A nanobody against threonylcarbamoyl-AMP synthase

A leucine sits on a surface loop of threonylcarbamoyl-AMP synthase from Thiotrichales, next to an aspartate and a glutamine. This loop, with nearby loops and strands, formed the site for a designed nanobody. Effects on binding were inferred from modelled complexes, so both the structures and the outcomes here were computed, not measured.

Target sequence: MTRWRLACALKHLNSGGVIAYPTEAVYGLGCDPEDDEALERIYALKSRGSEQGVILIAATMRQLDPVLGSVSADTLAQIEATWPGPVTWIVPVAADVFPGAQALDQTLAVRASAHPVAAELCRRFGRPLVSTSANRRGRTPARTAREVSLMLGPSSVDYVLNAPTGGNAGPSEIRDARTGEVLRDVSGHPRGTPDDSTRGVL

Starting nanobody: QVQLQESGGGLVQAGGSLRLSCAASGNISNIHAMGWYRQAPGKEREFVAGIGSGIAAYADSVKGRFTISRDNAKNTVYLQMNSLKPEDTAVYYCAALDIETFDAYWGQGTQVTVSS

Structure prediction before any mutation:
Amino acid sequence: MTRWRLACALKHLNSGGVIAYPTEAVYGLGCDPEDDEALERIYALKSRGSEQGVILIAATMRQLDPVLGSVSADTLAQIEATWPGPVTWIVPVAADVFPGAQALDQTLAVRASAHPVAAELCRRFGRPLVSTSANRRGRTPARTAREVSLMLGPSSVDYVLNAPTGGNAGPSEIRDARTGEVLRDVSGHPRGTPDDSTRGVL
Amino acid sequence: QVQLQESGGGLVQAGGSLRLSCAASGNISNIHAMGWYRQAPGKEREFVAGIGSGIAAYADSVKGRFTISRDNAKNTVYLQMNSLKPEDTAVYYCAALDIETFDAYWGQGTQVTVSS
Repeated sequence: MTRWRLACALKHLNSGGVIAYPTEAVYGLGCDPEDDEALERIYALKSRGSEQGVILIAATMRQLDPVLGSVSADTLAQIEATWPGPVTWIVPVAADVFPGAQALDQTLAVRASAHPVAAELCRRFGRPLVSTSANRRGRTPARTAREVSLMLGPSSVDYVLNAPTGGNAGPSEIRDARTGEVLRDVSGHPRGTPDDSTRGVL
Repeated sequence: QVQLQESGGGLVQAGGSLRLSCAASGNISNIHAMGWYRQAPGKEREFVAGIGSGIAAYADSVKGRFTISRDNAKNTVYLQMNSLKPEDTAVYYCAALDIETFDAYWGQGTQVTVSS
């Protein structure tokens, strides 16, 4: 059922568009991470400065090879043990590695997603996708395609890929690739107690 | 809420040095990265330096002249600016990033003026 919807989403991504699509817990906003104009649209929609960065999601670790090139073998094994899955890693990178997605400390937040629709988008796109929660700043993220349109406005994105989220209660766990430290410890399971401070973040 | 207070700006001659400080207060338990941006009159705000878990990042224009450091016990970030040039003249803003919400917080800015 979603094969032609996936094809439509991909046409928009390849044309420099901004899409909304389901992830593990909420809808995300996405674009080509190398398309500066599309990224600026996402930052503007979120009232978000580029210093905050965005998450990059992928289908596989291989799609994230440019990000993971300087990571030690021990850390790569830890990352591999968490992926595909609901663990986001903060990775130090060179300035030219997806510069539009980097946070102010020259790091990228990356995850290989286990969500079947999000992973298939990344697989068919052939590269990682930008991912940030589909909400205005300070608001609860959208969990349905209808909520995306109501929350952001009917012309805010170029395409909404209508499919179910993964049903997770809250956002992904976050770990620091340099130290191995858990920076955000959340349940990735559908029954967790959401932390109010993490609303609006994938 | 997080509040950021910059200090250390002023007037200095070219070739001189200044040290900026930025103290974070409030709900700071989730602040992971801190850094500095600057804005010259009529120009857009630009990245200067940032620091997260001990690794520092610098804009190309300041590498080798500026050093960012962080005192986690005081929740304070410093910018040591050496070999200052007139083109370094700007308002310098401290920024902090909350790791859980990815929200950014900004200070009010401190003026740095480098004269010839």

Residues are numbered sequentially along each chain, without an antibody numbering scheme. At the outset, the binder's CDR1 and framework met the target's Leu104 loop, CDR2 lay by the target's Asp176 and Arg178, and CDR3 stretched from the target's Gln52 to its Arg184. Each step changed the parent, meaning the best design so far, and was compared with it.

The first step was A33V, in CDR1, where the binder's alanine rested on the target's Leu104 and Asp105. With this change, predicted affinity slipped sharply. No reliable pose emerged, leaving no new contacts to inspect, but a branched side chain may have been too bulky so close to the loop.

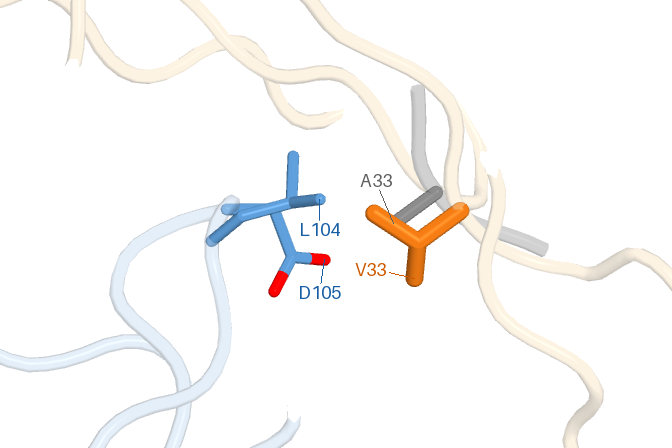
A33V beside the target's Leu104 and Asp105, with the old side chain gray, the new one orange and target residues blue. Only one of the repeated predictions is pictured each time, with dashes for its possible hydrogen bonds; a bond that most other predictions lack is treated as absent in the text.

Next came I99V in CDR3. The isoleucine lay on a hydrophobic patch formed by the target's Ile90, Ile174 and Leu183. Predicted binding stayed about level, and the parent was kept. Valine, one carbon shorter, packed only against Leu183, which suggests that reaching the whole patch was not essential.

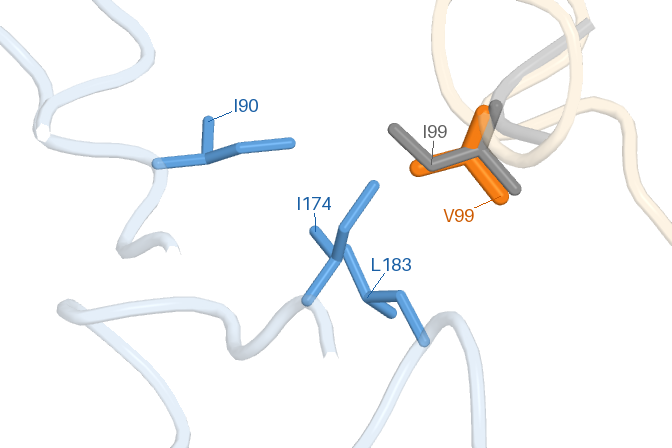
I99V with the target's Ile90, Ile174 and Leu183.

G50F+A95Y replaced two small residues. The binder's Gly50, in CDR2, grazed the target's Leu104 and Asp105, and its Ala95, in CDR3, grazed Leu104. The pair was predicted to make a far looser binder. The complex could not be modelled with confidence; probably one or both rings took up space that the target's loop needed.

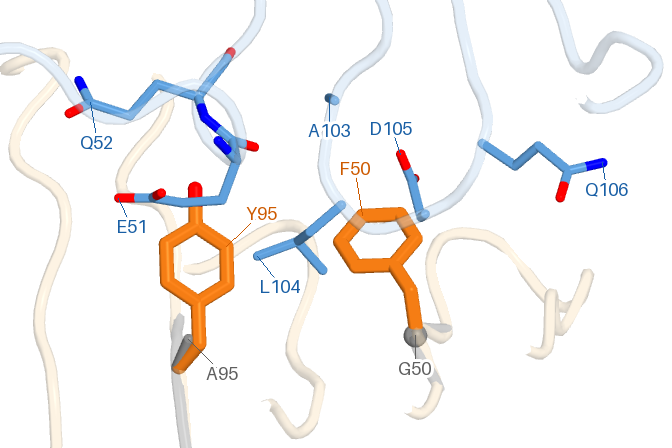
G50F+A95Y laid onto the parent's pose, near the target's Glu51, Gln52, Leu104 and Asp105.

A57V changed a CDR2 alanine that leaned on the target's Gln106. Judged against the parent, the variant's modelled hold was looser. Valine kept Gln106 and also reached the target's Asp105, so the contacts do not readily explain the loss.

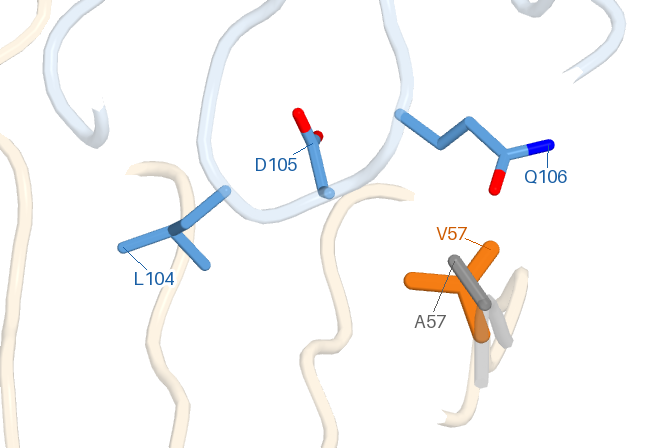
A57V beside the target's Leu104, Asp105 and Gln106.

G52L put a side chain on a CDR2 glycine that only brushed the target's Asp105. Predicted affinity fell steeply, and no dependable pose was found. Glycine allows close approach and unusual backbone angles, and leucine may have denied either.

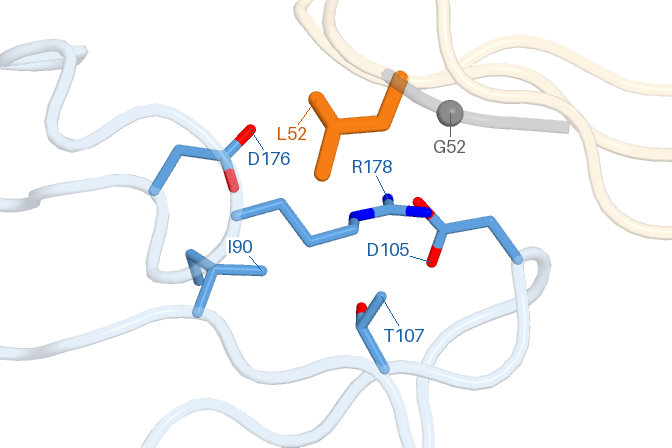
G52L among the target's Ile90, Asp105, Thr107, Asp176 and Arg178.

F102L changed a CDR3 phenylalanine that packed against the target's Ala109, Ile174 and Val201 while its backbone hydrogen-bonded to the target's Gln52. Computed binding dropped a long way, with no trustworthy pose. Leucine is also hydrophobic, so the size and flat shape of the ring probably mattered.

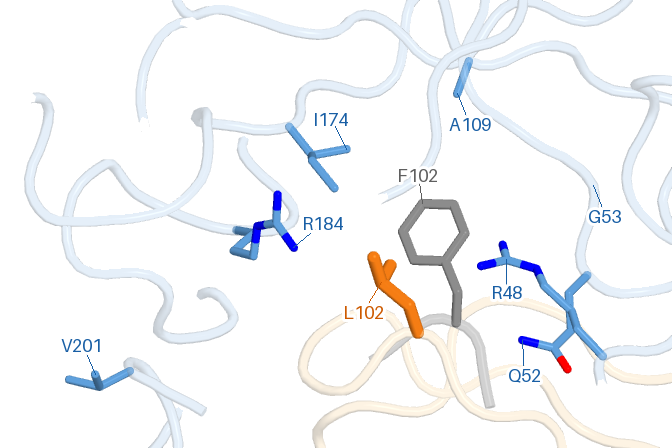
F102L with the target's Gln52, Ala109, Ile174 and Val201.

T101Q altered the neighbouring CDR3 residue, a threonine lying against the target's Ser197. It was predicted to make a tighter binder, and the variant became the parent. The glutamine's backbone hydrogen-bonded to the target's Gln52, and the binder's Asp103 gained a salt bridge with the target's Arg137. Meanwhile the binder's Ala33, Ile99 and Glu100 lost contacts with the target's Leu104, Ile90 and Arg184, respectively. The benefit may have come from CDR3 settling differently, more than from the new side chain's own contacts.

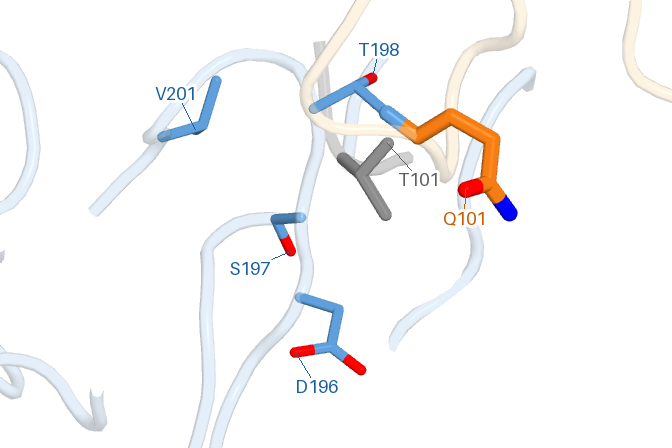
T101Q near the target's Asp196, Ser197, Thr198 and Val201.

A33P+Q101T replaced the binder's Ala33, now resting on the target's Asp105, and reverted Gln101, whose backbone bonded to the target's Gln52. The modelled hold was much looser than the parent's. Proline touched the target's Leu104 and Asp105, threonine only skimmed target residues 196 to 198, and the Arg137 salt bridge vanished, although some of the starting contacts returned. The loss seemed larger than simply undoing T101Q would explain, hinting that proline, like valine, suited position 33 poorly.

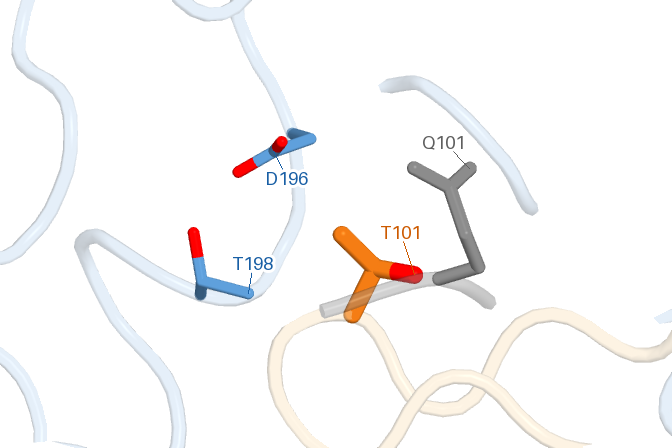
Q101T near the target's Asp196 and Thr198.

A104V enlarged a CDR3 alanine that had only glancing contact with the target's Glu51. Predicted affinity climbed, and this change was carried forward. Valine packed against the target's Glu51 and Gln52, and the pose shifted. The binder's Ile99 regained the target's Ile90, and the backbones of its Glu100 and Phe102 bonded to the target's Arg184 and Arg48, respectively. The binder's Gln101 lost its bond to Gln52, and its Leu97 left Glu51. Valine plausibly filled spare room against the carbon stems of those two polar side chains.

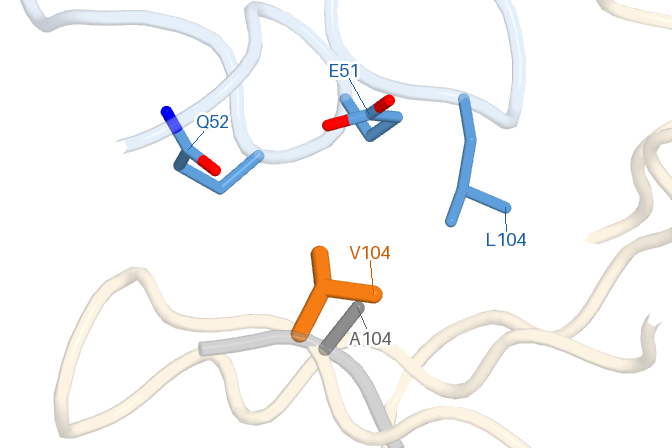
A104V with the target's Glu51, Gln52 and Leu104.

S53H changed a CDR2 serine that hydrogen-bonded to the target's Asp176 and, through its backbone, to the target's Arg178. Predicted binding dropped. Histidine made neither bond and scarcely met either residue. A short hydroxyl side chain apparently fitted a geometry that the larger ring could not.

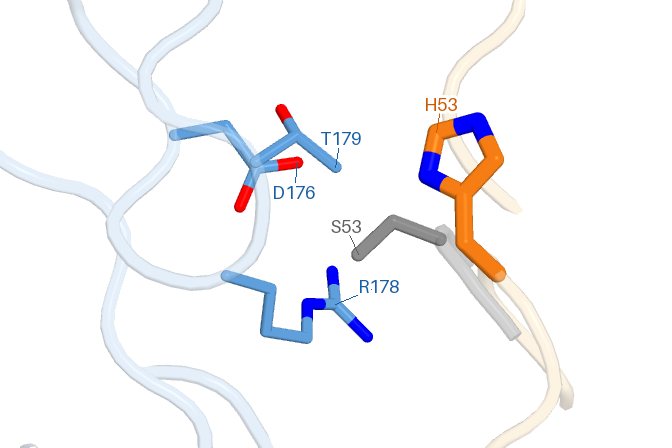
S53H with the target's Asp176, Arg178 and Thr179.

A57V was then made on the current parent, whose alanine still leaned on the target's Gln106. This time the binder was predicted to be neither tighter nor looser, and alanine stayed. Valine again touched the target's Asp105 and Gln106. The same contacts had now accompanied different outcomes, so the cost of a change may depend on the rest of the design.

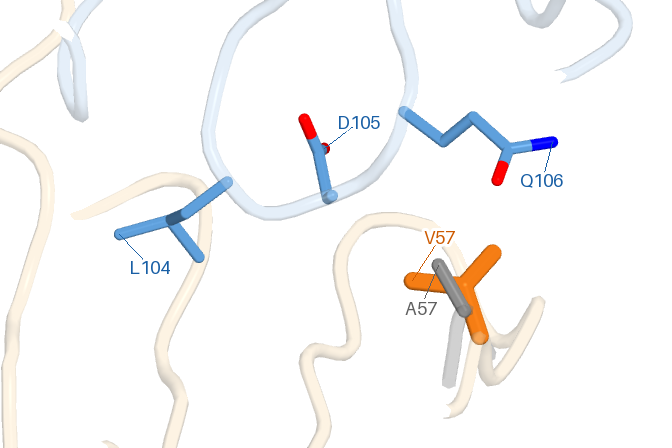
A57V on the later parent, beside the target's Leu104, Asp105 and Gln106.

N30K+D103I changed the binder's Asn30 in CDR1, which had no consistent target contact, and its Asp103 in CDR3, which formed the salt bridge with the target's Arg137. The variant's computed hold was firmer, and it became the parent. Lysine reached the target's Gly192, while isoleucine only brushed the target's Gln52. The binder's Ile55 and Ile99 lost their packing against the target's Pro92 and Ile174, respectively. Neither change can be credited alone, and the contacts hardly account for the gain, but the salt bridge was evidently dispensable in this pairing.

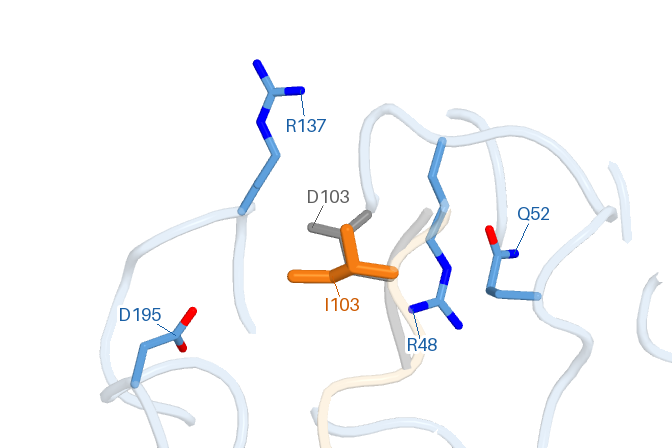
D103I near the target's Arg48, Gln52, Arg137 and Asp195.

F102N returned to the binder's phenylalanine, which now packed against the target's Gln52, Ile55, Ala109 and Ile174, with a backbone bond to the target's Arg48. Predicted affinity slipped. Asparagine instead hydrogen-bonded to Gln52 and to the backbone of the target's Ser197 and Thr198, and the binder's Glu100 lost its bond to the target's Arg184. The new polar contacts apparently could not make up for a buried ring, consistent with the leucine result.

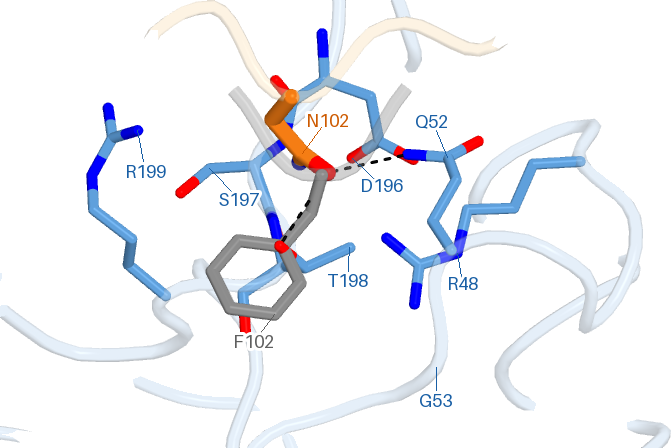
F102N with the target's Arg48, Gln52, Ser197 and Thr198.

G54R replaced a CDR2 glycine that lightly touched the target's Arg178. Modelled binding dropped heavily. The new arginine sat close to Arg178, and the binder's Ser53 lost its backbone bond to that residue. Repulsion between positive charges is a likely cause, perhaps compounded by the loss of glycine's flexibility.

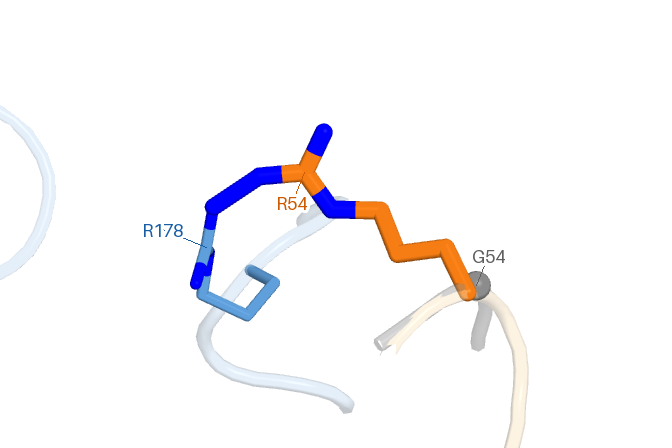
G54R beside the target's Arg178.

L97I changed a CDR3 leucine that lay against the target's Gln52 and Leu104. The swap was predicted to give a looser binder. Isoleucine kept both partners, but the binder's Phe102 lost the target's Ala109 and moved its backbone bond from the target's Arg48 to Gln52. Branching nearer the backbone may have nudged CDR3 and unsettled the ring.

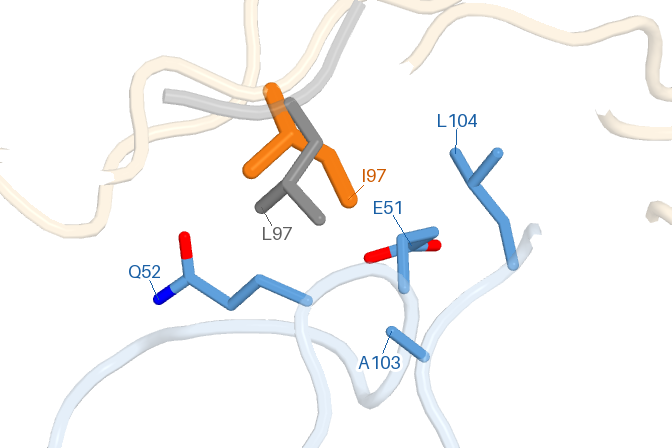
L97I with the target's Glu51, Gln52, Ala103 and Leu104.

I99M changed the CDR3 isoleucine, by now packed against the target's Ile90 and Leu183. The predicted hold was looser than the parent's. Methionine touched the same residues, but the binder's Phe102 lost its bond to the target's Arg48. Since valine had been tolerated earlier, a compact, branched side chain may support this loop better than a long, flexible one.

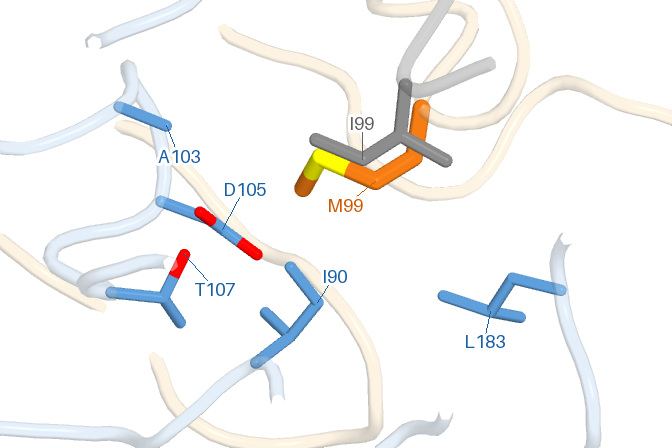
I99M with the target's Ile90, Thr107 and Leu183.

E100M+Q101T changed adjacent CDR3 residues. The binder's Glu100 lay against the target's Arg184 and Arg191, with a backbone bond to Arg184, and its Gln101 rested on the target's Thr198. Predicted affinity slipped. Methionine kept only the packing against Arg184, and threonine met the target's Asp196. The binder's Phe102 left the target's Gln52, though its Ile55 and Ile99 recovered their earlier contacts. Removing a negative charge beside arginines could have hurt, as could giving up the glutamine; this step cannot separate them.

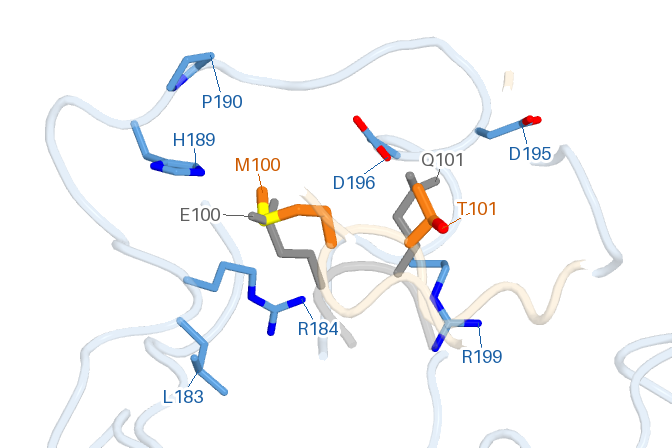
E100M+Q101T near the target's Leu183, Arg184, Asp195 and Asp196.

The best design overall therefore carried N30K+T101Q+D103I+A104V. Its interface was modelled with confidence, and it was predicted to bind far better than the starting nanobody.

Final nanobody: QVQLQESGGGLVQAGGSLRLSCAASGNISKIHAMGWYRQAPGKEREFVAGIGSGIAAYADSVKGRFTISRDNAKNTVYLQMNSLKPEDTAVYYCAALDIEQFIVYWGQGTQVTVSS

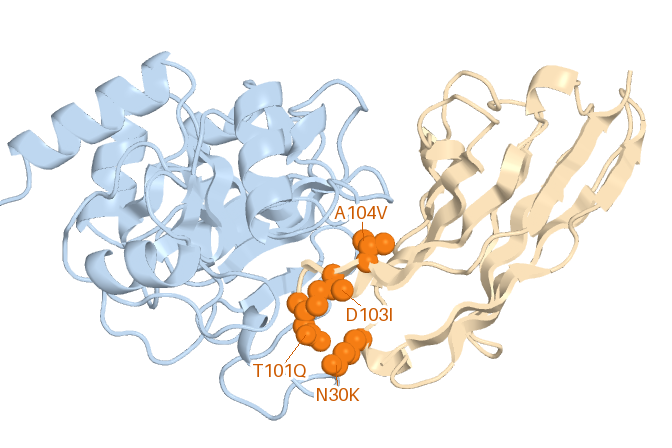
The whole final complex, with the target pale blue, the binder pale orange and the side chains that differ from the start shown as orange spheres.

For this target, the predictions favor an interface carried largely by CDR3. They favor phenylalanine at binder position 102, against the target's Ile55, Ala109 and Ile174, and a compact, branched hydrophobe at 99, against the target's Leu183. Leucine at 97 and valine at 104 suit the surface around the target's Gln52 and Leu104, supported by the framework's Tyr37, Phe47 and Trp106. Glutamine is preferred to threonine at 101. Glutamate at 100, beside the target's arginines, is worth keeping, though it was never changed alone, and lysine at 30 and isoleucine at 103 are supported only as a pair.

Elsewhere the predictions favor small binder residues: alanine at 33, glycine at 52 and 54, and serine at 53 to bond with the target's Asp176, while valine offers nothing over alanine at 57. They argue against aromatic rings at 50 and 95 together, added bulk near the target's Asp105, positive charge beside its Arg178, and trading the ring at 102 for a smaller side chain, even one that makes new hydrogen bonds.